The target is a four helix bundle protein from the Patescibacteria group.

Target sequence: MNNSKITLFTDLIVWRRAASSITSNIAEGFGRQTYKEKVQFYYLASGSLTELKNQLFIARDVGYLQPQSYNELNDQLETTHKLLNAFITKTKSFITNSKIKTNSKI

Starting nanobody, numbered sequentially along the chain: QVQLQESGGGLVQAGGSLRLSCAASGNTRSIFLMGWYRQAPGKEREFVAGILMGRLNYADSVKGRFTISRDNAKNTVYLQMNSLKPEDTAVYYCAALSTETLDDYWGQGTQVTVSS

Co-folded model of the target and the binder:
């Protein structure tokens, strides 16, 4: 196996770990009972999204990703990031309103 | 609106297996996350397994024993639970998150009881 294949494999593993951290933190936060706990996990996912964007940018700059592949992956990340930010904003609004209503469900 | 219907819970001996099903109906086109959570008596609800952005996710406590899958034709997710332990005893809930409403949807829950 040449050095290019080894390096690409290593970059793919790091990318997969960051992507897993994003999805795991969203899933964990969704199940938490309080909106404050939910938001903590969603912010962890947001941090992992930022890290993954940086890793994709570096992979393109060092030549591990073709520009077209970078653009496709980055578009998916930007879409996911916008959804997560909207979800964070909505969840935070429930924290403000929870002083008026109960927030316990199932 | 999304409706979730769980089935497949019951009583099983330790070491045994169960398969839970969750059928989603209604406005299912925008479902972002679909998965399983559980709550044991006196404990907080915890994540078990889910499908989010096409990725399978598992809690550490169930990795290697539980498998989540989806029937592409039916908007149904399954949780295959193998090598069950008494610690897996809980009410299991199906849950979904919509990208359109950003609302969470929960099923009624199905009891799983694992006897030693």

All structures and outcomes here are computed, with each effect judged by comparing predicted interfaces and none measured.

The first candidate has serine in place of the binder's Arg55, in CDR2. The predicted verdict is a loss. Neither it nor the starting design docks reliably in the model, so contacts cannot explain the difference. The starting design remains the baseline.

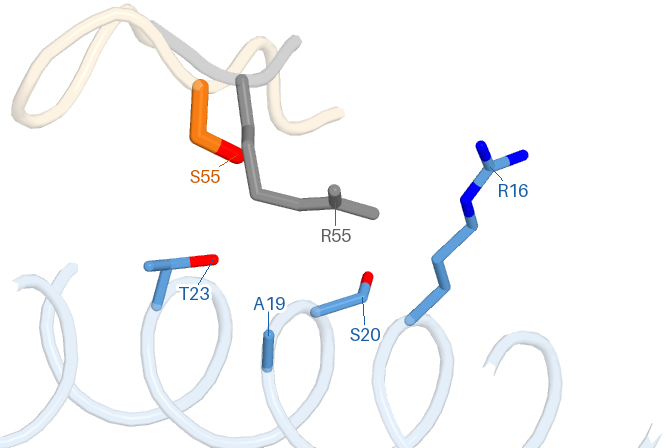
Serine in place of Arg55 near target Arg16, Ala19, Ser20 and Thr23, with the old side chain gray, the new one orange and target residues blue. Each close-up shows one of several predicted models, with close polar atoms joined by dashes; the text counts only contacts that most of the models share.

Isoleucine in place of Met53 and phenylalanine in place of Arg55, both in CDR2, are together a probable impairment to predicted binding. The placement is still uncertain, neither edit can be singled out, and both are dropped.

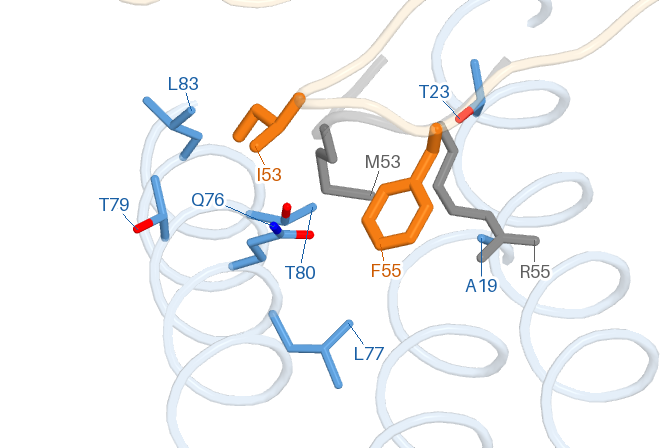
Isoleucine in place of Met53 and phenylalanine in place of Arg55, the old binder overlaid on the new pose, with target Ala19, Thr23, Thr80 and Leu83.

With threonine in place of Asn57 in CDR2, the binder is predicted to bind more strongly. A definite pose emerges, in which Thr57 hydrogen-bonds to target Thr23 and rests against Ser24. Threonine's hydroxyl and methyl plausibly suit this patch of small polar side chains. This candidate becomes the baseline.

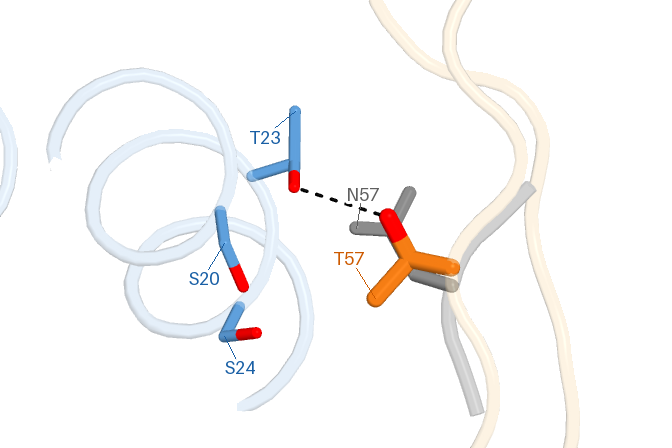
Threonine in place of Asn57, with target Ser20, Thr23 and Ser24.

For leucine in place of Met53, the computed verdict is neutral. Either hydrophobic side chain touches target Thr80, though the binder's Leu33 loses contact with target Phe30. The baseline keeps methionine.

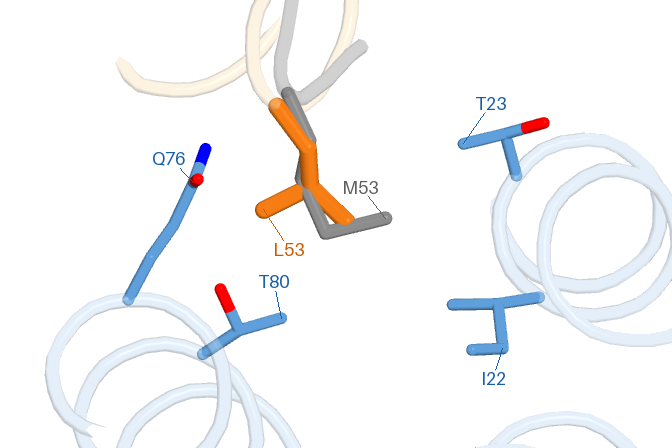
Leucine in place of Met53, with target Ile22, Thr23, Gln76 and Thr80.

Swapping in phenylalanine in place of Asp104, in CDR3, is expected to leave a much weaker binder. The aspartate lies against target Phe30, which might seem a good partner for another ring, but the candidate no longer docks convincingly. The ring may not fit in these surroundings, and Asp104 stays.

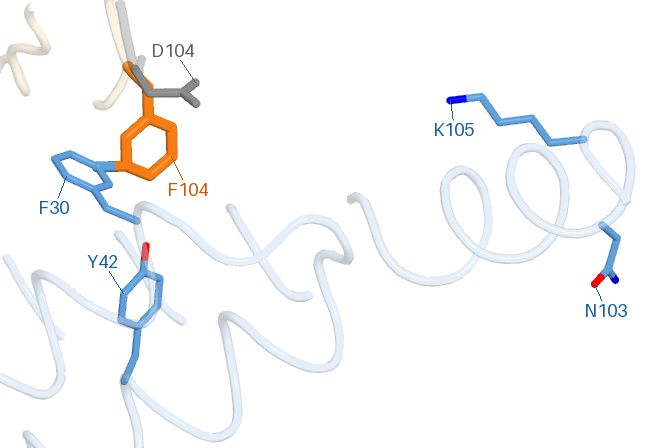
Phenylalanine in place of Asp104, with target Phe30 and Tyr42.

The binder is altered by lysine in place of Leu52, in CDR2. Its predicted grip loosens sharply. Leucine sits against target Thr23 and Ile26, whereas lysine yields no dependable pose, probably because a charge is costly to bury there. The edit is discarded.

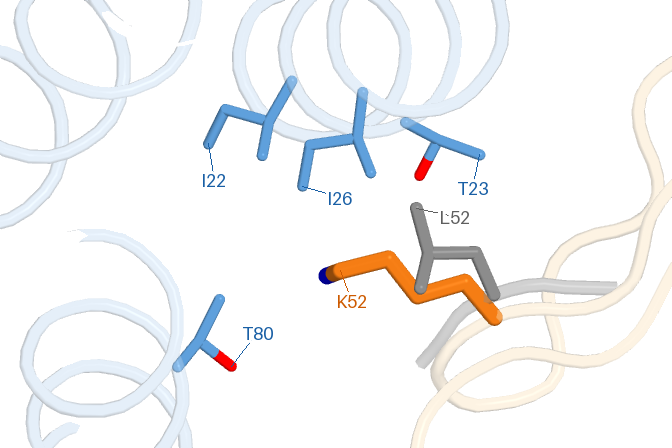
Lysine in place of Leu52, with target Ile22, Thr23, Ile26 and Thr80.

Next comes lysine in place of Leu102, in CDR3. The computed verdict is a large loss. Leu102 nestles against target Ala86, Phe87 and Lys90, and its backbone hydrogen-bonds to Lys90. With lysine the docking becomes uncertain, perhaps because it swaps a hydrophobic anchor for a positive charge beside another. Leu102 is kept.

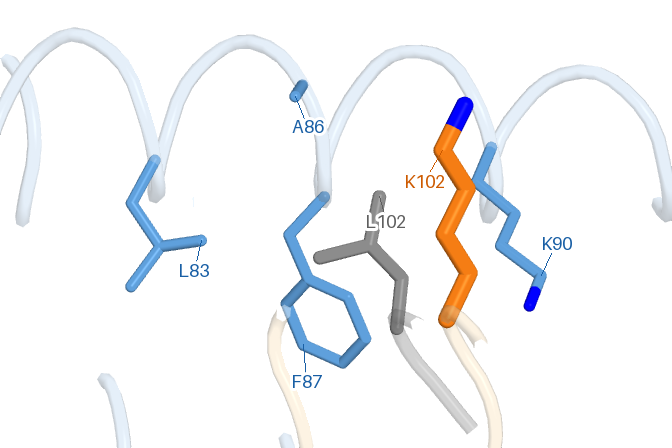
Lysine in place of Leu102, overlaid on the earlier pose, with target Leu83, Ala86, Phe87 and Lys90.

Valine in place of Leu52 is a probable large improvement in modelled binding. It keeps the contacts with target Thr23 and Ile26, and the binder's neighboring Met53 now reaches Ile26 too. A shorter hydrophobic side chain may let CDR2 settle more snugly on the helix. Val52 joins the baseline.

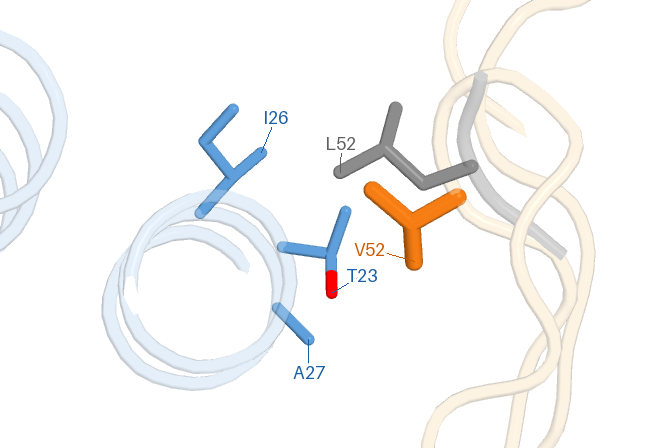
Valine in place of Leu52, with target Thr23, Ile26 and Ala27.

With tyrosine in place of Asp104, the binder is predicted to bind far less strongly. Position 104 leaves target Phe30 for Phe87, Lys90 and Phe94, and hydrogen-bonds to Thr91, but the pose shifts. The binder's framework Tyr37 trades its hydrogen bond to the backbone of target Ala27 for one to Lys38 and loses Gly31. Framework Phe47 slides from target Ala27 to Phe30 and Gly31. The ring's new contacts seem not to repay this displacement, and the baseline stands.

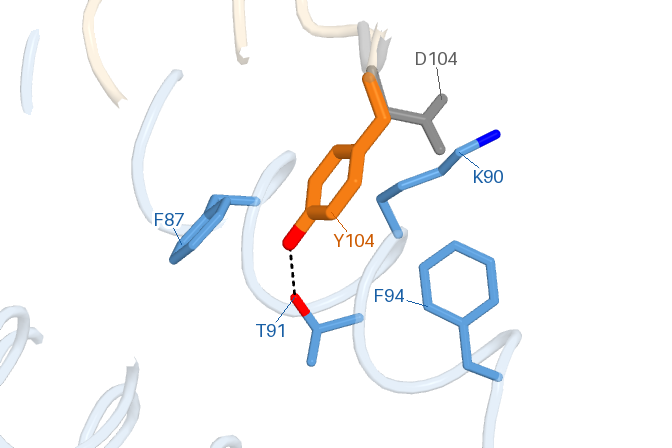
Tyrosine in place of Asp104, the old binder overlaid on the new pose, with target Phe87, Lys90, Thr91 and Phe94.

For tyrosine in place of Phe32, in CDR1, the predicted verdict is strongly unfavorable. Phenylalanine touches target Leu83, while tyrosine finds no lasting partner and the binder adopts a different pose. The added hydroxyl may be unwelcome at this nonpolar spot, so Phe32 stays.

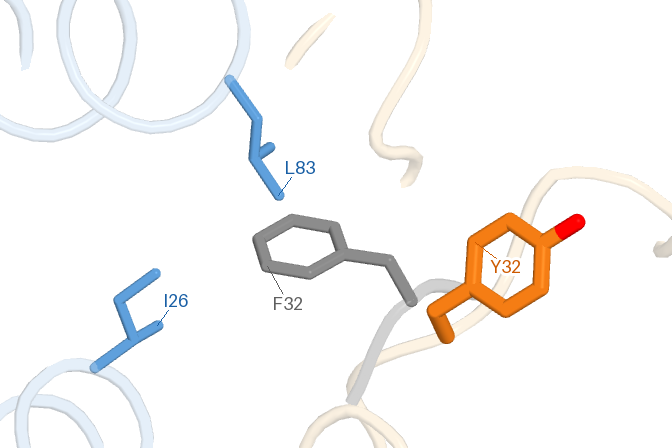
Tyrosine in place of Phe32, with target Ile26 and Leu83.

Swapping in phenylalanine in place of Leu97, in CDR3, is expected to leave a weaker binder. Both residues meet target Phe30 and Phe87, but the binder's Leu102 now loses its contact with Phe87. Extra bulk appears to crowd a neighbor without adding a partner. The edit is not kept.

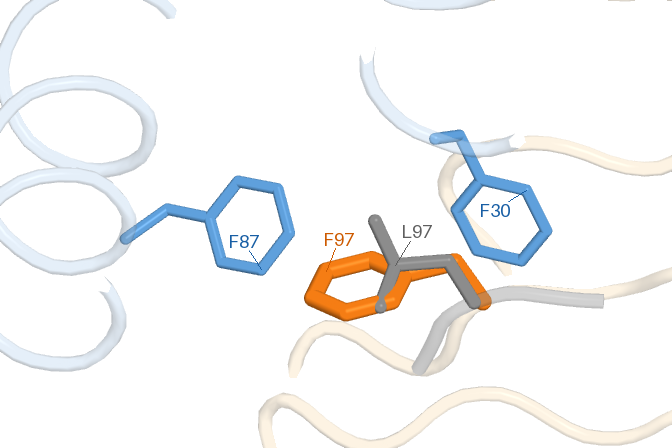
Phenylalanine in place of Leu97, with target Phe30 and Phe87.

The binder is altered by serine in place of Val52. Its modelled grip is greatly loosened. Valine's contacts with target Thr23 and Ile26 give way to an unresolved pose. Small size alone is apparently not enough here, since the site also seems to need a nonpolar surface. Val52 remains.

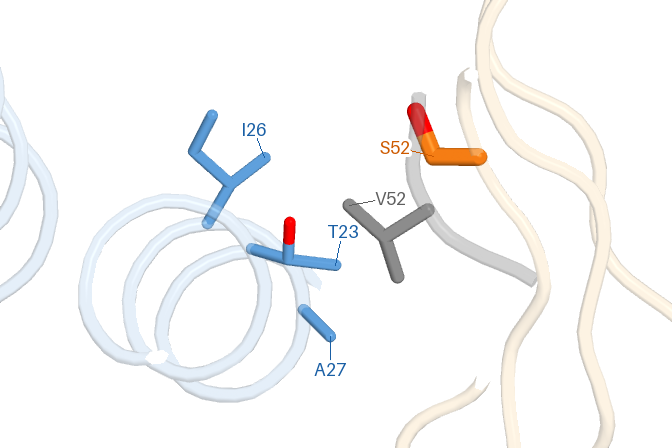
Serine in place of Val52, with target Thr23, Ile26 and Ala27.

Another candidate has serine in place of Thr99, in CDR3. The predicted verdict is a gain. Both residues touch target Leu83, so the contacts give no clear reason, though losing a methyl group may ease a tight fit. Ser99 enters the baseline.

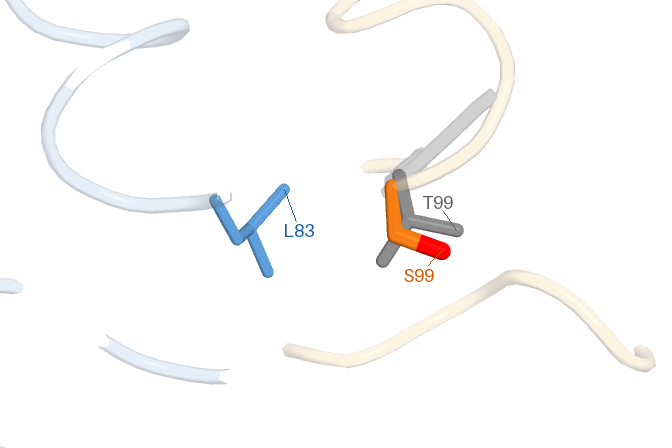
Serine in place of Thr99, with target Leu83.

Asparagine in place of Ser99 is a probable impairment to computed binding. The contact with target Leu83 persists. Asparagine, like threonine, is larger than serine, which again suggests limited room. Serine is retained.

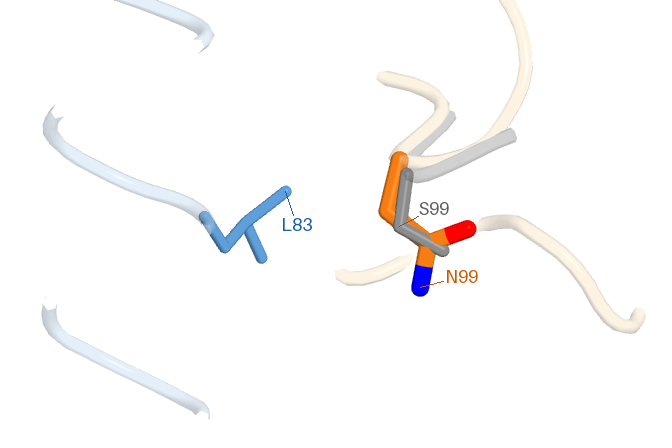
Asparagine in place of Ser99, with target Leu83.

With tryptophan in place of Arg55 and lysine in place of Ser99, the binder is predicted to bind less strongly. Tryptophan keeps arginine's contacts with target Ala19 and Thr23 but lacks its hydrogen bond to Ser20. Lysine still touches target Leu83, bringing length and charge to a nonpolar neighbor. Either edit could be responsible, and neither is carried forward.

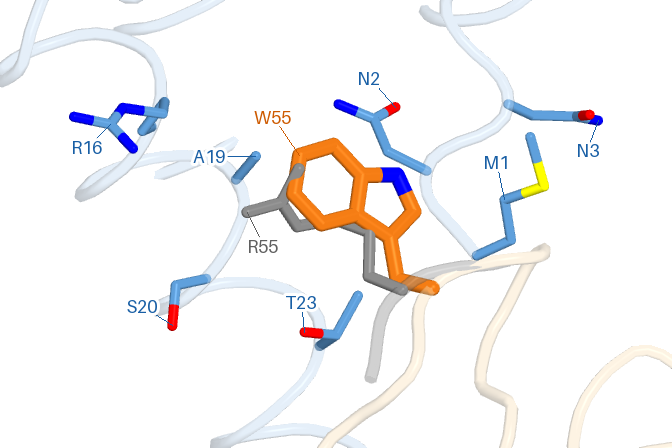
Tryptophan in place of Arg55, with target Arg16, Ala19, Ser20 and Thr23.

For leucine in place of Met53, now on a baseline carrying Val52 and Ser99, the computed verdict is favorable. Position 53 keeps target Thr80 and exchanges Ile26 for Thr23. The same edit was neutral earlier, so its value seems to depend on context, possibly the smaller neighbor at binder position 52. Leu53 is adopted.

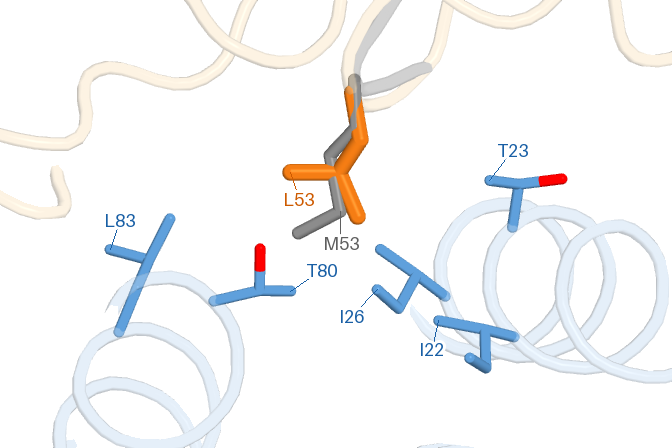
Leucine in place of Met53, with target Thr23, Ile26, Thr80 and Leu83.

Swapping in phenylalanine in place of both Leu53 and Thr57 is expected to leave a far weaker binder. Phe53 keeps target Thr80 and trades Thr23 for Ile26 and Leu83. Phe57 touches target Ser20 and Thr23, but threonine's hydrogen bond to Thr23 and contact with Ser24 are gone. The binder's Leu33 gains target Ile26, while its Arg55 loses Thr23. The missing bond and added bulk may both matter, and the pair is dropped.

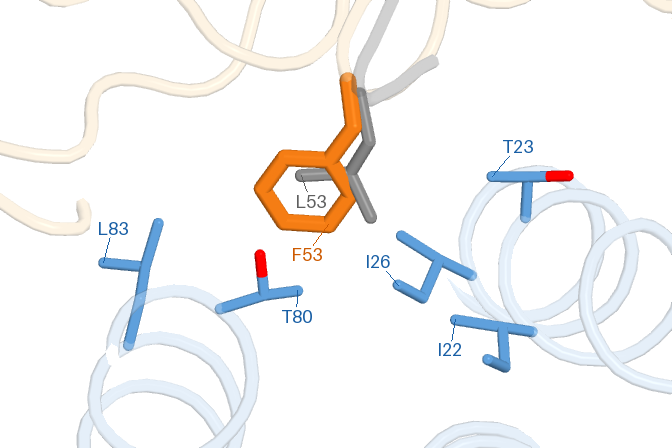
Phenylalanine in place of Leu53, with target Thr23, Ile26, Thr80 and Leu83.

The binder is altered by glycine in place of Arg55. Its predicted grip loosens. Arginine lies along target Ala19 and Thr23 and hydrogen-bonds to Ser20, and glycine has no side chain to do either. The binder's Thr57 also fits less closely against Thr23. Arginine's long stem and polar tip both look useful, and it stays.

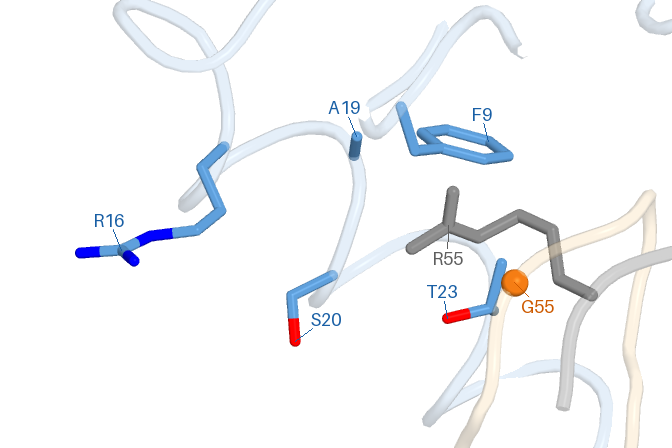
Glycine in place of Arg55, with target Arg16, Ala19, Ser20 and Thr23.

A further candidate has alanine in place of Leu97 and tyrosine in place of Asp104. The predicted verdict is a gain. Ala97 still touches target Phe30 and Phe87. Tyr104 holds on to target Phe30, adds Tyr35, Lys38, Phe87 and Phe94, and hydrogen-bonds to Tyr42 and Thr91. As the pose shifts, the binder's Phe32 gains target Phe87 and its Tyr37 gains Ala27, while its Glu44 leaves Gln33 and its Leu102 loses the backbone bond to Lys90.

Tyrosine alone fared much worse on an earlier baseline, so alanine may be making room for the ring. However, Ala97 is never tried alone, and binder positions 53 and 99 have also changed since then. Both edits are kept.

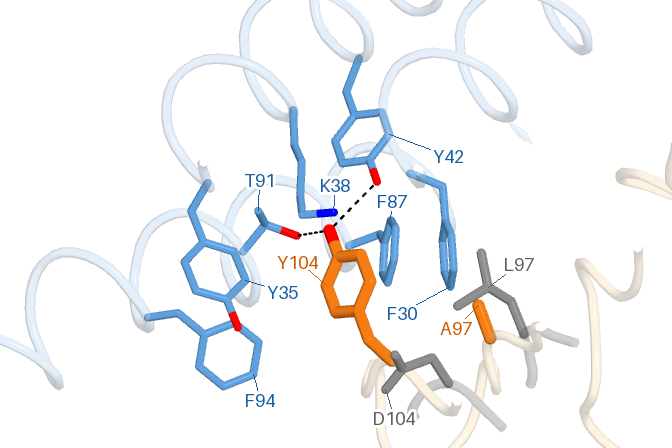
Alanine in place of Leu97 and tyrosine in place of Asp104, with target Phe30, Tyr35, Lys38, Tyr42, Phe87, Thr91 and Phe94.

This candidate is the best overall, with a confidently modelled interface and far better predicted binding than the start. It carries Val52, Leu53, Thr57, Ala97, Ser99 and Tyr104.

Final sequence: QVQLQESGGGLVQAGGSLRLSCAASGNTRSIFLMGWYRQAPGKEREFVAGIVLGRLTYADSVKGRFTISRDNAKNTVYLQMNSLKPEDTAVYYCAAASSETLDYYWGQGTQVTVSS

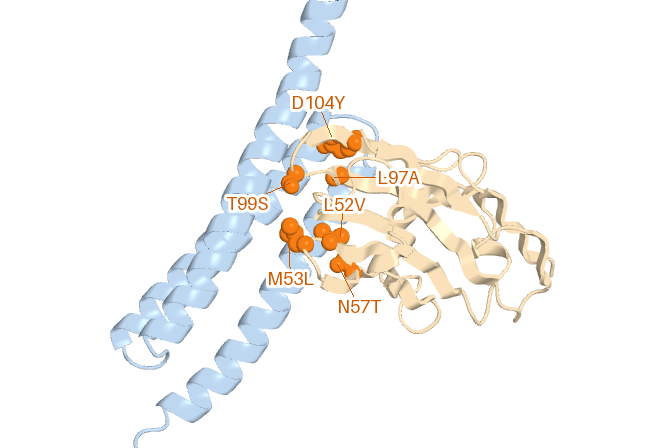
The whole final complex, with the target pale blue, the binder pale orange and side chains that differ from the start as orange spheres.

The predictions favor a binder that covers the helical face around target Phe30 and Phe87. Binder Leu33, Tyr37, Ala95, Ala97, Tyr104 and Trp106 surround Phe30, while Phe32, Ala97, Leu102 and Tyr104 meet Phe87. Framework Tyr37 and Phe47 also hold target Ala27. Target Lys90 forms a salt bridge with binder Asp103 and a hydrogen bond with the backbone of Thr101. Binder Arg45 lies close to the like charge of target Lys38, a possible liability that is untested.

In CDR2, the predictions favor a compact hydrophobic residue at 52 against target Thr23 and Ile26, and leucine at 53 against Thr80. They also favor hydrogen-bonding side chains, with arginine at 55 for target Ser20 and threonine at 57 for Thr23. In CDR3, they favor a small residue at 99 beside target Leu83, leucine at 102, and tyrosine at 104 when paired with alanine at 97.

They disfavor charged or polar residues at binder position 52, lysine at 102, a hydroxyl on the ring at 32, and removing the arginine side chain at 55. They also disfavor more bulk at 97 or 99, phenylalanines at 53 and 57 together, and an aromatic ring at 104 while Leu97 remains.